# Fitting a helical minibinder to a WG repeat protein

How can a binder cover exposed aromatic and aliphatic side chains when charges of both signs lie among them? That is the problem posed by this largely β-stranded site on a WG repeat-containing protein from Campylobacter.

The target sequence is: MNPEIIKLGDFKEGLIIIRMGNNYGFMNENDEIVIEPIYEEVLEFSENLAGFKLNGRWGFIDKNGNRLVEAKYDVVSNFNRGLSRVVLNNKCGLINTNDKVVAKLIYDWIDDFSEGFAIIILNEKYGFIDENGNQLVDPKFDYASSFNNGLAEVKLNGEYGLLDRNGNFYSRT

The starting design, an 80-residue minibinder that meets the site with two helices, is: MTLDELKEEVLITAFRVMKKFIDKHAIGKLSADEFEEVFFAYKSFYDQIKKAKDKDTVKAVLEEILKLDKKMEEKVKELQ

Here is the predicted structure of the unmutated complex.
């Protein structure tokens, strides 16, 4: 007797997460299994890719079940704008959809992108990287907010200021 | 304290909790599954704080951050 298939969450990009026993896969809107339930965990599809966990490691599959990124990361995030935040050996980096490293896996955290930049944290200092993984400034701020209308609120040595997209700092006092 | 100032303080707190358990995992004092839980929880806290429109919502997320902190500290002690 086959284990009951359980649908989880909602359809995303035409596929829904299913669970059969302790294994996860995907089903389409016609109740056809598209990705067999063989994975320990999965993420929802985003930008035509979904994270999967197998043998304790994360990778990515496409909607046909092809493994575009083999299971090798400790943690992954959904792709957004062609980039995924990944963790390996307790450090964050960014990869593209071809598993090429865009931001080296050296950061304690990498935020989502806003206006072409993401906040990075390294050794409790805040900084920014662009979508090519280039640092706008060395991580040196006590805190940073995301870019909004070309400026980011930052705190440097206890003082609030603004940073522009060229890396210029403007003190508020 | 403004809403934005509260968000800043709570986001810094969330990061420090996450970083503490990254460090515990790196020295073998937290399991890979528990570390993964912390990492996904941090992303969830971050998103909720960014979306929050009032201080009460941000304070509620802070309470969840502190509950996670306590839960994982207990797991660290159990692993020893």
């Amino acid at each position: 007797m086959n284990p009951e298939i359980i649908k989880l969450g909602d359809f995303k990009e035409g596929l829904i997460i299913i669970r059969m026993g302790n294994n996860y896969g995907f089903m389409n809107e016609n109740d056809e299994i598209v990705i067999e339930p063989i994975y320990e965990e999965v993420l929802e599809f985003s930008e035509n890719l979904a994270g999967f966990k197998l043998n304790g490691r994360w990778g990515f599959i496409d909607k046909n079940g092809n493994r575009l990124v083999e299971a090798k990361y400790d943690v992954v995030s959904n792709f957004n704008r062609g980039l995924s935040r990944v963790v390996l050996n307790n450090k964050c980096g960014l990869i593209n959809t071809n598993d090429k490293v865009v931001a080296k896996l050296i950061y304690d955290w990498i935020d989502d992108f806003s206006e072409g930049f993401a906040i990075i944290i390294l050794n409790e200092k805040y900084g920014f990287i662009d979508e090519n993984g280039n640092q706008l400034v060395d991580p040196k701020f006590d805190y940073a907010s995301s870019f909004n209308n070309g400026l980011a609120e930052v705190k440097l040595n206890g003082e609030y200021g603004l940073l522009d997209r060229n890396g210029n700092f403007y003190s508020r006092t | 304290m403004t809403l934005d100032e509260l968000k800043e303080e709570v986001l810094i707190t969330a990061f420090r909790v996450m970083k503490k358990f990254i460090d515990k995992h790196a020295i073998g004092k937290l399991s890979a599954d528990e570390f993964e839980e912390v990492f996904f929880a941090y992303k969830s806290f971050y998103d909720q704080i960014k979306k929050a429109k009032d201080k009460d919502t941000v304070k509620a997320v802070l309470e969840e951050i502190l509950k996670l902190d306590k839960k994982m500290e207990e797991k660290v002690k159990e692993l020893q």

All structures and outcomes here come from computation, not from measurement. Each mutant is compared with the parent, meaning the best design up to that point.

## Charged positions on both helices

Is binding impaired by p.Glu36Lys, which replaces a helix 2 glutamate that pairs with target Lys53, packs and hydrogen-bonds with Trp58, and lies near Glu41? Yes, it is predicted to be impaired. The mutant cannot be placed reliably on the target, but repulsion from target Lys53 is a plausible cause.

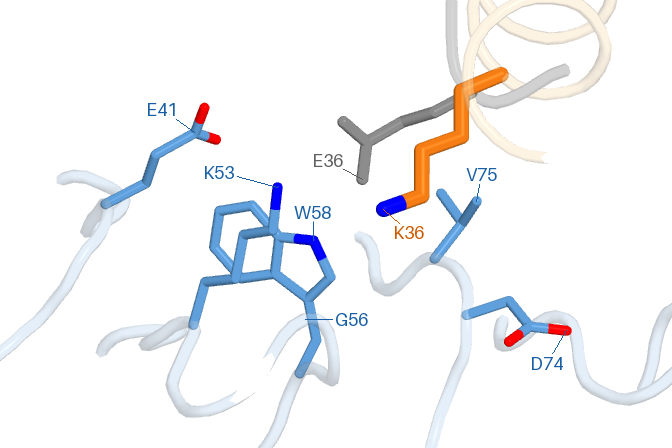
The p.Glu36Lys replacement near target Glu41, Lys53 and Trp58, with the old side chain in gray, the new one in orange and target residues in blue. Here and below, any dashes link polar atoms that lie close in one sampled model; the text counts only contacts that most of the models share.

Is p.Glu8Asp worth pursuing, given that this helix 1 glutamate rests against target Tyr143 and Tyr160, hydrogen-bonds to the latter and forms a salt bridge with Lys155? No, it is predicted to bind worse. Its placement is uncertain, though aspartate keeps the charge and is one methylene shorter, which suggests that reach matters.

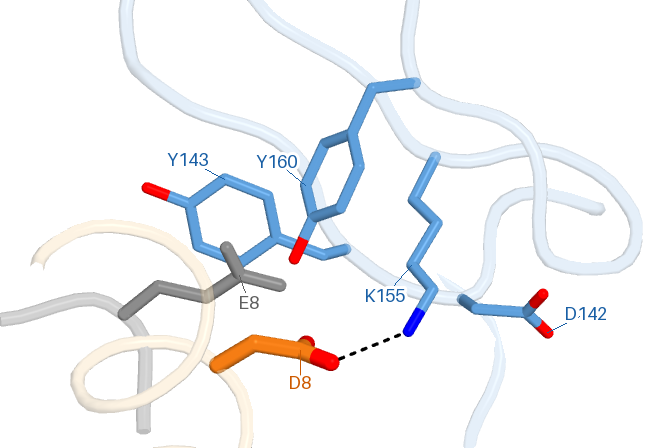
The p.Glu8Asp replacement beside target Tyr143, Lys155 and Tyr160.

Would p.Lys43Glu disrupt binding, when this helix 2 lysine pairs with target Asp112, leans on Trp109 and sits close to Arg85? No, it greatly enhances predicted binding, and the mutant becomes the parent. The glutamate still touches target Trp109, while forming a salt bridge with Arg85 and a hydrogen bond with Ser77. Binder Phe15 and Phe40 also gain contact with target Glu124 and Leu43, respectively. Turning repulsion from the arginine into attraction probably outweighs the lost ion pair.

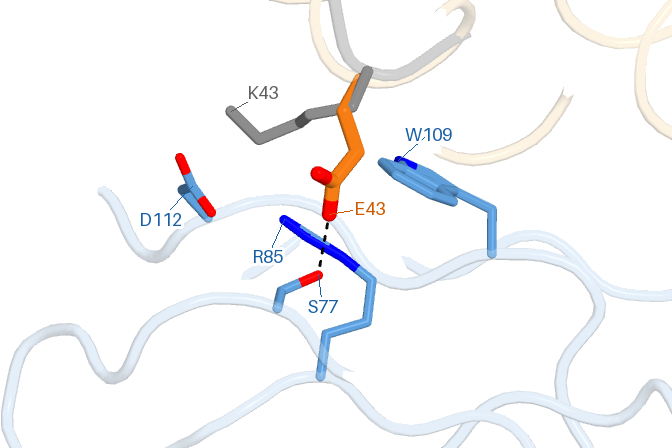
The p.Lys43Glu replacement among target Ser77, Arg85, Trp109 and Asp112.

Does p.Asp33Asn, which removes a helix 2 charge paired with target Lys53, render the binder less effective? No, it is predicted to be about equally effective, and the parent stays. Asparagine hydrogen-bonds to the same lysine, so a neutral polar contact seems sufficient.

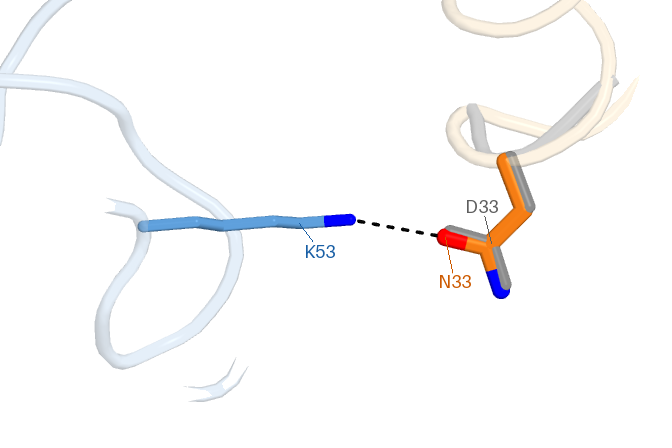
The p.Asp33Asn replacement next to target Lys53.

## Around the target's aromatic rings

How is the thermodynamic favourability of binding affected by p.Ile12Ala, at a helix 1 position that lies against target Tyr143? It is computed to fall sharply. Alanine makes no lasting target contact, and binder Arg16, His25 and Phe35 lose their respective contacts with target Glu124, Asn90 and Val87. The isoleucine may help seat the whole binder in a way that a methyl group cannot.

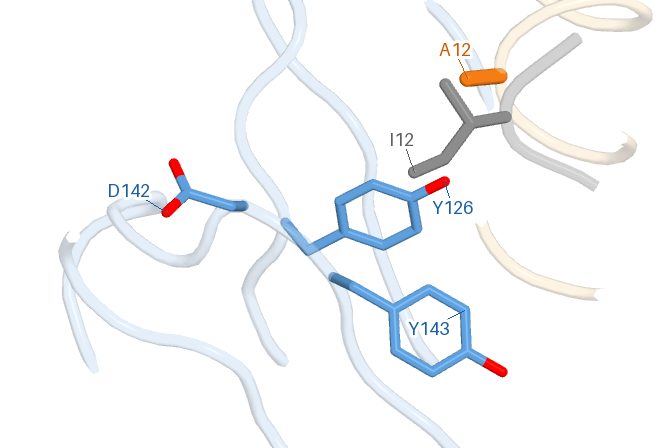
The p.Ile12Ala replacement with target Tyr126, Asp142 and Tyr143.

Were the binder to carry p.Glu36Val, giving up the glutamate that engages target Lys53 and Trp58, how would it fare? It is predicted to be on par with the parent, which is kept. The valine meets target Val75, and binder Phe35 reaches target Asp74. New packing may compensate for the lost polar bonds, so a negative charge appears optional here.

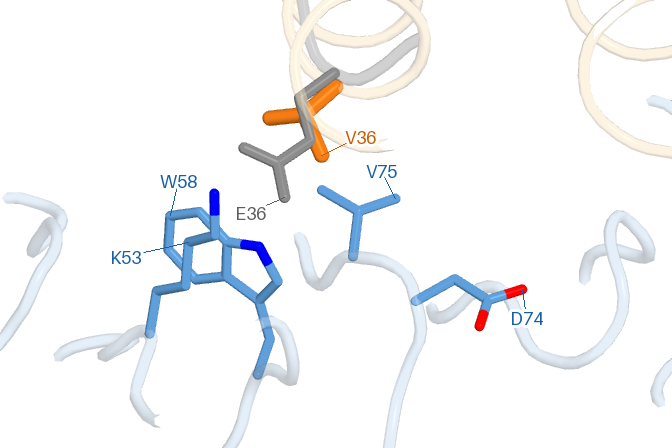
The p.Glu36Val replacement near target Lys53, Trp58, Asp74 and Val75.

Is binding impaired by combining p.Arg16Gln, p.Phe40Leu and p.Glu43Gln? In the parent, Arg16 on helix 1 pairs with target Glu124; Phe40 on helix 2 covers target Leu43, Trp58 and Val75; and Glu43 engages target Ser77, Arg85 and Trp109. Predicted binding is indeed impaired. Binder Gln16 has no stable partner, Leu40 only grazes target Val75, and Gln43 holds target Arg85 by a hydrogen bond instead of a salt bridge. Weaker charge pairing and thinner packing could both contribute, but no single replacement can be blamed.

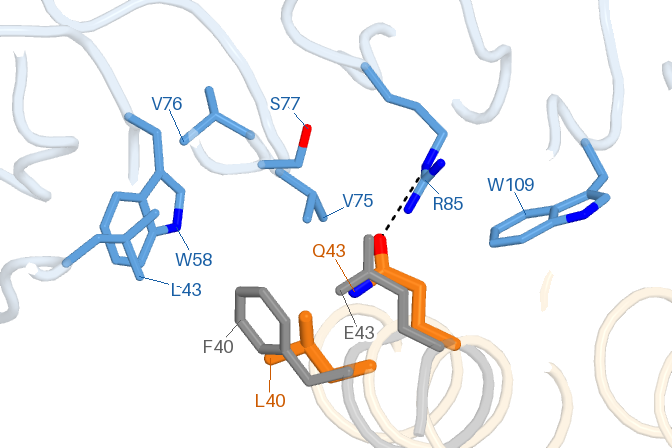
The p.Glu43Gln and p.Phe40Leu replacements with target Leu43, Trp58, Val75, Ser77, Arg85 and Trp109.

Is p.Met18Tyr worth pursuing, where a helix 1 methionine lies against target Trp109? Yes, it is predicted to bind better, and it becomes the parent. Tyrosine meets the same tryptophan, perhaps offering a broader, more rigid surface. Binder Lys19 gains a salt bridge to target Asp108 and binder Glu36 reaches target Val75, although binder Phe15 slips off the tryptophan.

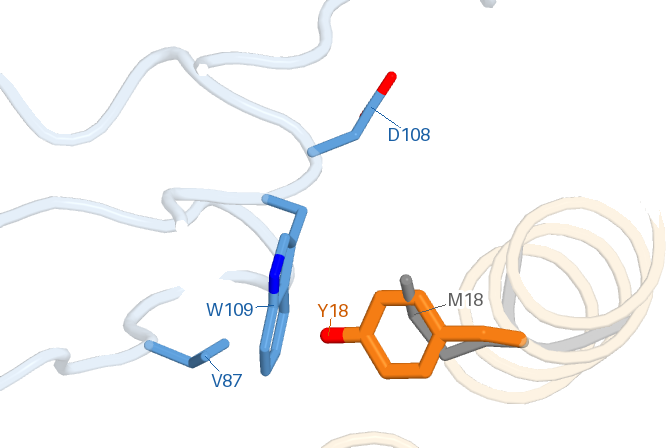
The p.Met18Tyr replacement beside target Val87, Asp108 and Trp109.

## Along helix 1 and across to helix 2

Would p.Glu8Lys, p.Ile22Ala and p.Phe39Asn together disrupt binding? The parent's Glu8 engages target Tyr143, Lys155 and Tyr160; its Ile22 touches the target loop residue Asn90; and its Phe39 spans target Val75, Arg85, Val87 and Trp109. Modelled binding is severely disrupted, and no dependable arrangement of the complex emerges. A positive charge facing target Lys155 and the loss of a large hydrophobic ring are both plausible causes, but the three effects cannot be separated.

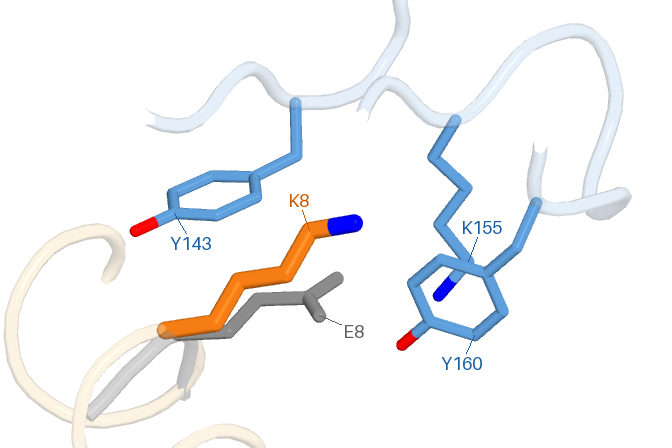
The p.Glu8Lys replacement near target Tyr143, Lys155 and Tyr160, with the mutant laid onto the parent's pose.

Does p.Glu8Val, removing the carboxylate that bonds to target Lys155 and Tyr160, render the binder less effective? Yes, it is expected to be less effective. Valine retains only the contact with target Tyr143, while binder Arg16 and Lys50 lose their links to target Glu124 and Ser146. Taken with the aspartate mutant, this suggests that the position needs both length and negative charge.

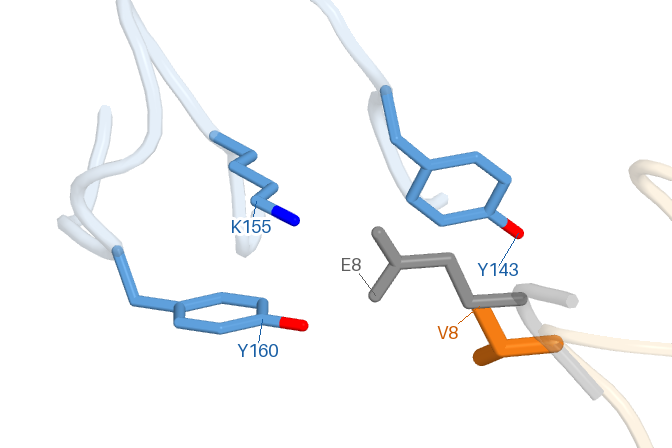
The p.Glu8Val replacement with target Tyr143, Lys155 and Tyr160.

How is the favourability of binding affected by p.Ile22Val, which trims the side chain touching target Asn90? It is computed to be essentially unaffected, so the parent stays. Valine still reaches the asparagine, which may be enough. A few contacts lapse elsewhere at no evident cost, including the salt bridge from binder Lys19 to target Asp108.

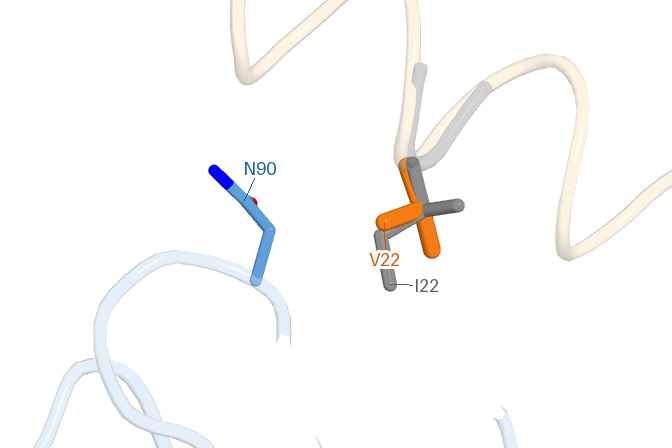
The p.Ile22Val replacement next to target Asn90.

Were the binder to carry p.Ile12Tyr, putting a ring where isoleucine meets target Tyr143, how would it fare? It is predicted to do worse than the parent. Despite its size, tyrosine finds no consistent target contact. With alanine also disfavoured, the position seems to depend on shape as well as bulk.

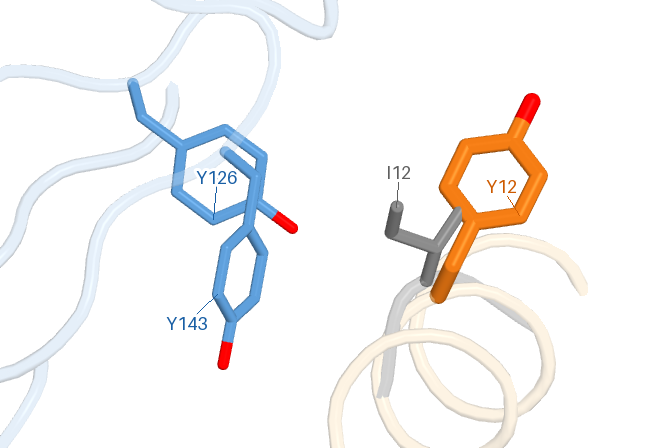
The p.Ile12Tyr replacement beside target Tyr126 and Tyr143.

## The salt bridges and their neighbours

Is binding impaired by p.Glu8Asp, p.Arg16Glu and p.Glu43Lys together, at positions that pair with target Lys155, Glu124 and Arg85, respectively? Yes, the predicted loss is large. Binder Asp8 hydrogen-bonds to target Tyr143 but sits near the like-charged Glu153, and binder Glu16 has no regular partner. Binder Lys43 regains target Asp112 while crowding Arg85. All three of the parent's ion pairs at these positions are gone, which probably explains the result, though their shares are unknown.

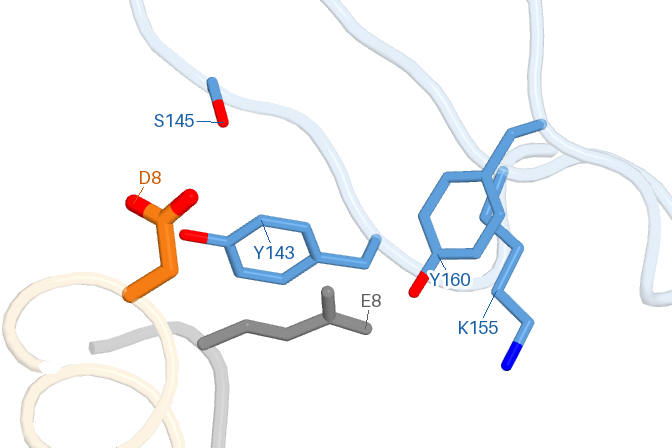
The p.Glu8Asp replacement among target Tyr143, Ser145, Lys155 and Tyr160.

Is a mutant with p.Phe15Leu, p.Lys19His and p.Phe35Met worth pursuing? The parent's Phe15 lies over target Asp108, Ile121 and Glu124; its Lys19 pairs with target Asp108; and its Phe35 rests on target Val87. The answer is no, as it is expected to bind worse. Binder Leu15 loses target Asp108, His19 offers that aspartate a hydrogen bond in place of a salt bridge, and Met35 merely brushes target Asn90. Binder Arg16 also parts from target Glu124. The loss of two phenyl rings and two ion pairs may jointly loosen the fit.

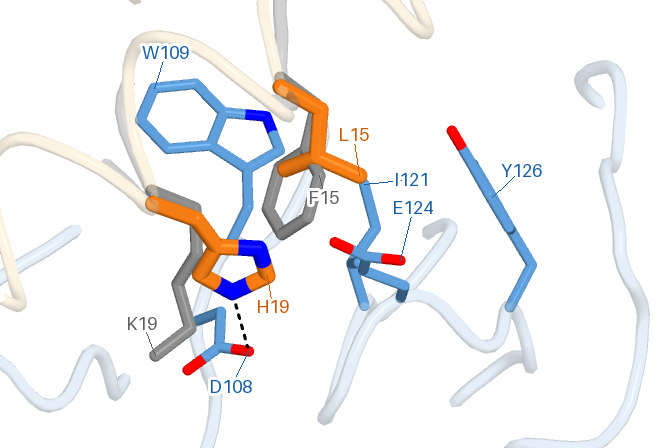
The p.Phe15Leu and p.Lys19His replacements near target Asp108, Trp109, Ile121 and Glu124.

Would p.Ile22Ser, p.Ile27Glu and p.Tyr46Leu together disrupt binding? The parent's Ile22 touches target Asn90, its Ile27 has no persistent target contact, and its Tyr46 lies against target Trp109 and Asp111, hydrogen-bonding to the latter. Predicted binding is enhanced, and this mutant becomes the parent. Binder Ser22 forms hydrogen bonds with target Asn90, including one involving the backbone. Binder Leu46 keeps the contact with target Trp109, binder Phe15 returns to that ring, and binder Glu27 remains without a target partner. A better polar match to the loop may help, but no mutant isolates it.

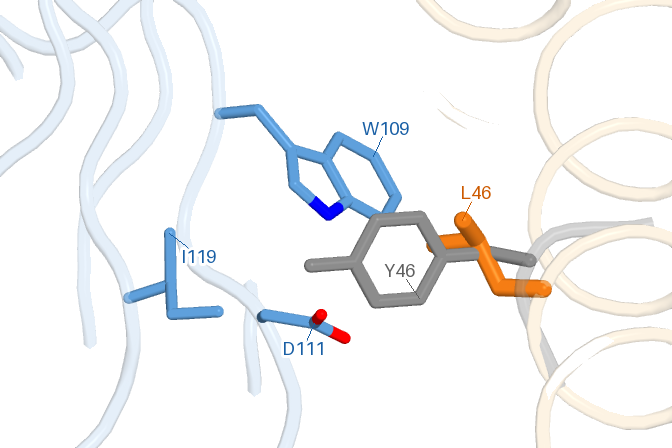
The p.Tyr46Leu replacement with target Trp109, Asp111 and Ile119.

## The interface as a whole

The best design carries p.Met18Tyr, p.Ile22Ser, p.Ile27Glu, p.Lys43Glu and p.Tyr46Leu. Its interface is modelled with confidence, and it is predicted to bind far better than the start.

Its sequence is: MTLDELKEEVLITAFRVYKKFSDKHAEGKLSADEFEEVFFAYESFLDQIKKAKDKDTVKAVLEEILKLDKKMEEKVKELQ

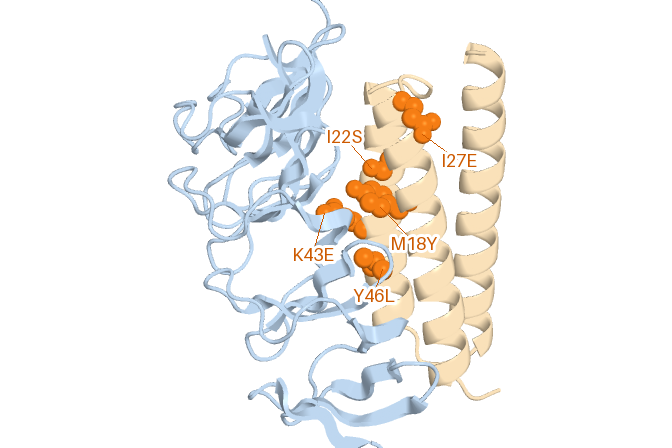
The whole final complex, with the target in pale blue, the binder in pale orange and side chains that differ from the start as orange spheres.

What does this target want from a binder? The predictions favour glutamate at binder position 43, facing target Arg85, and another at position 8, long enough to reach target Lys155 and Tyr160. They also favour isoleucine at position 12 against target Tyr143, and tyrosine over methionine at position 18 against target Trp109. Binder Phe15, Phe39, Tyr42 and Leu46 complete the hydrophobic cover of that tryptophan. Keeping the binder's interface phenylalanines and placing serine near target Asn90 look sensible, though that evidence comes only from combined replacements.

Binder positions 33 and 36 are more forgiving, accepting asparagine and valine, respectively. The predictions argue against lysine at positions 36 and 43, a shorter side chain at position 8, and either a tiny residue or a bulky ring at position 12.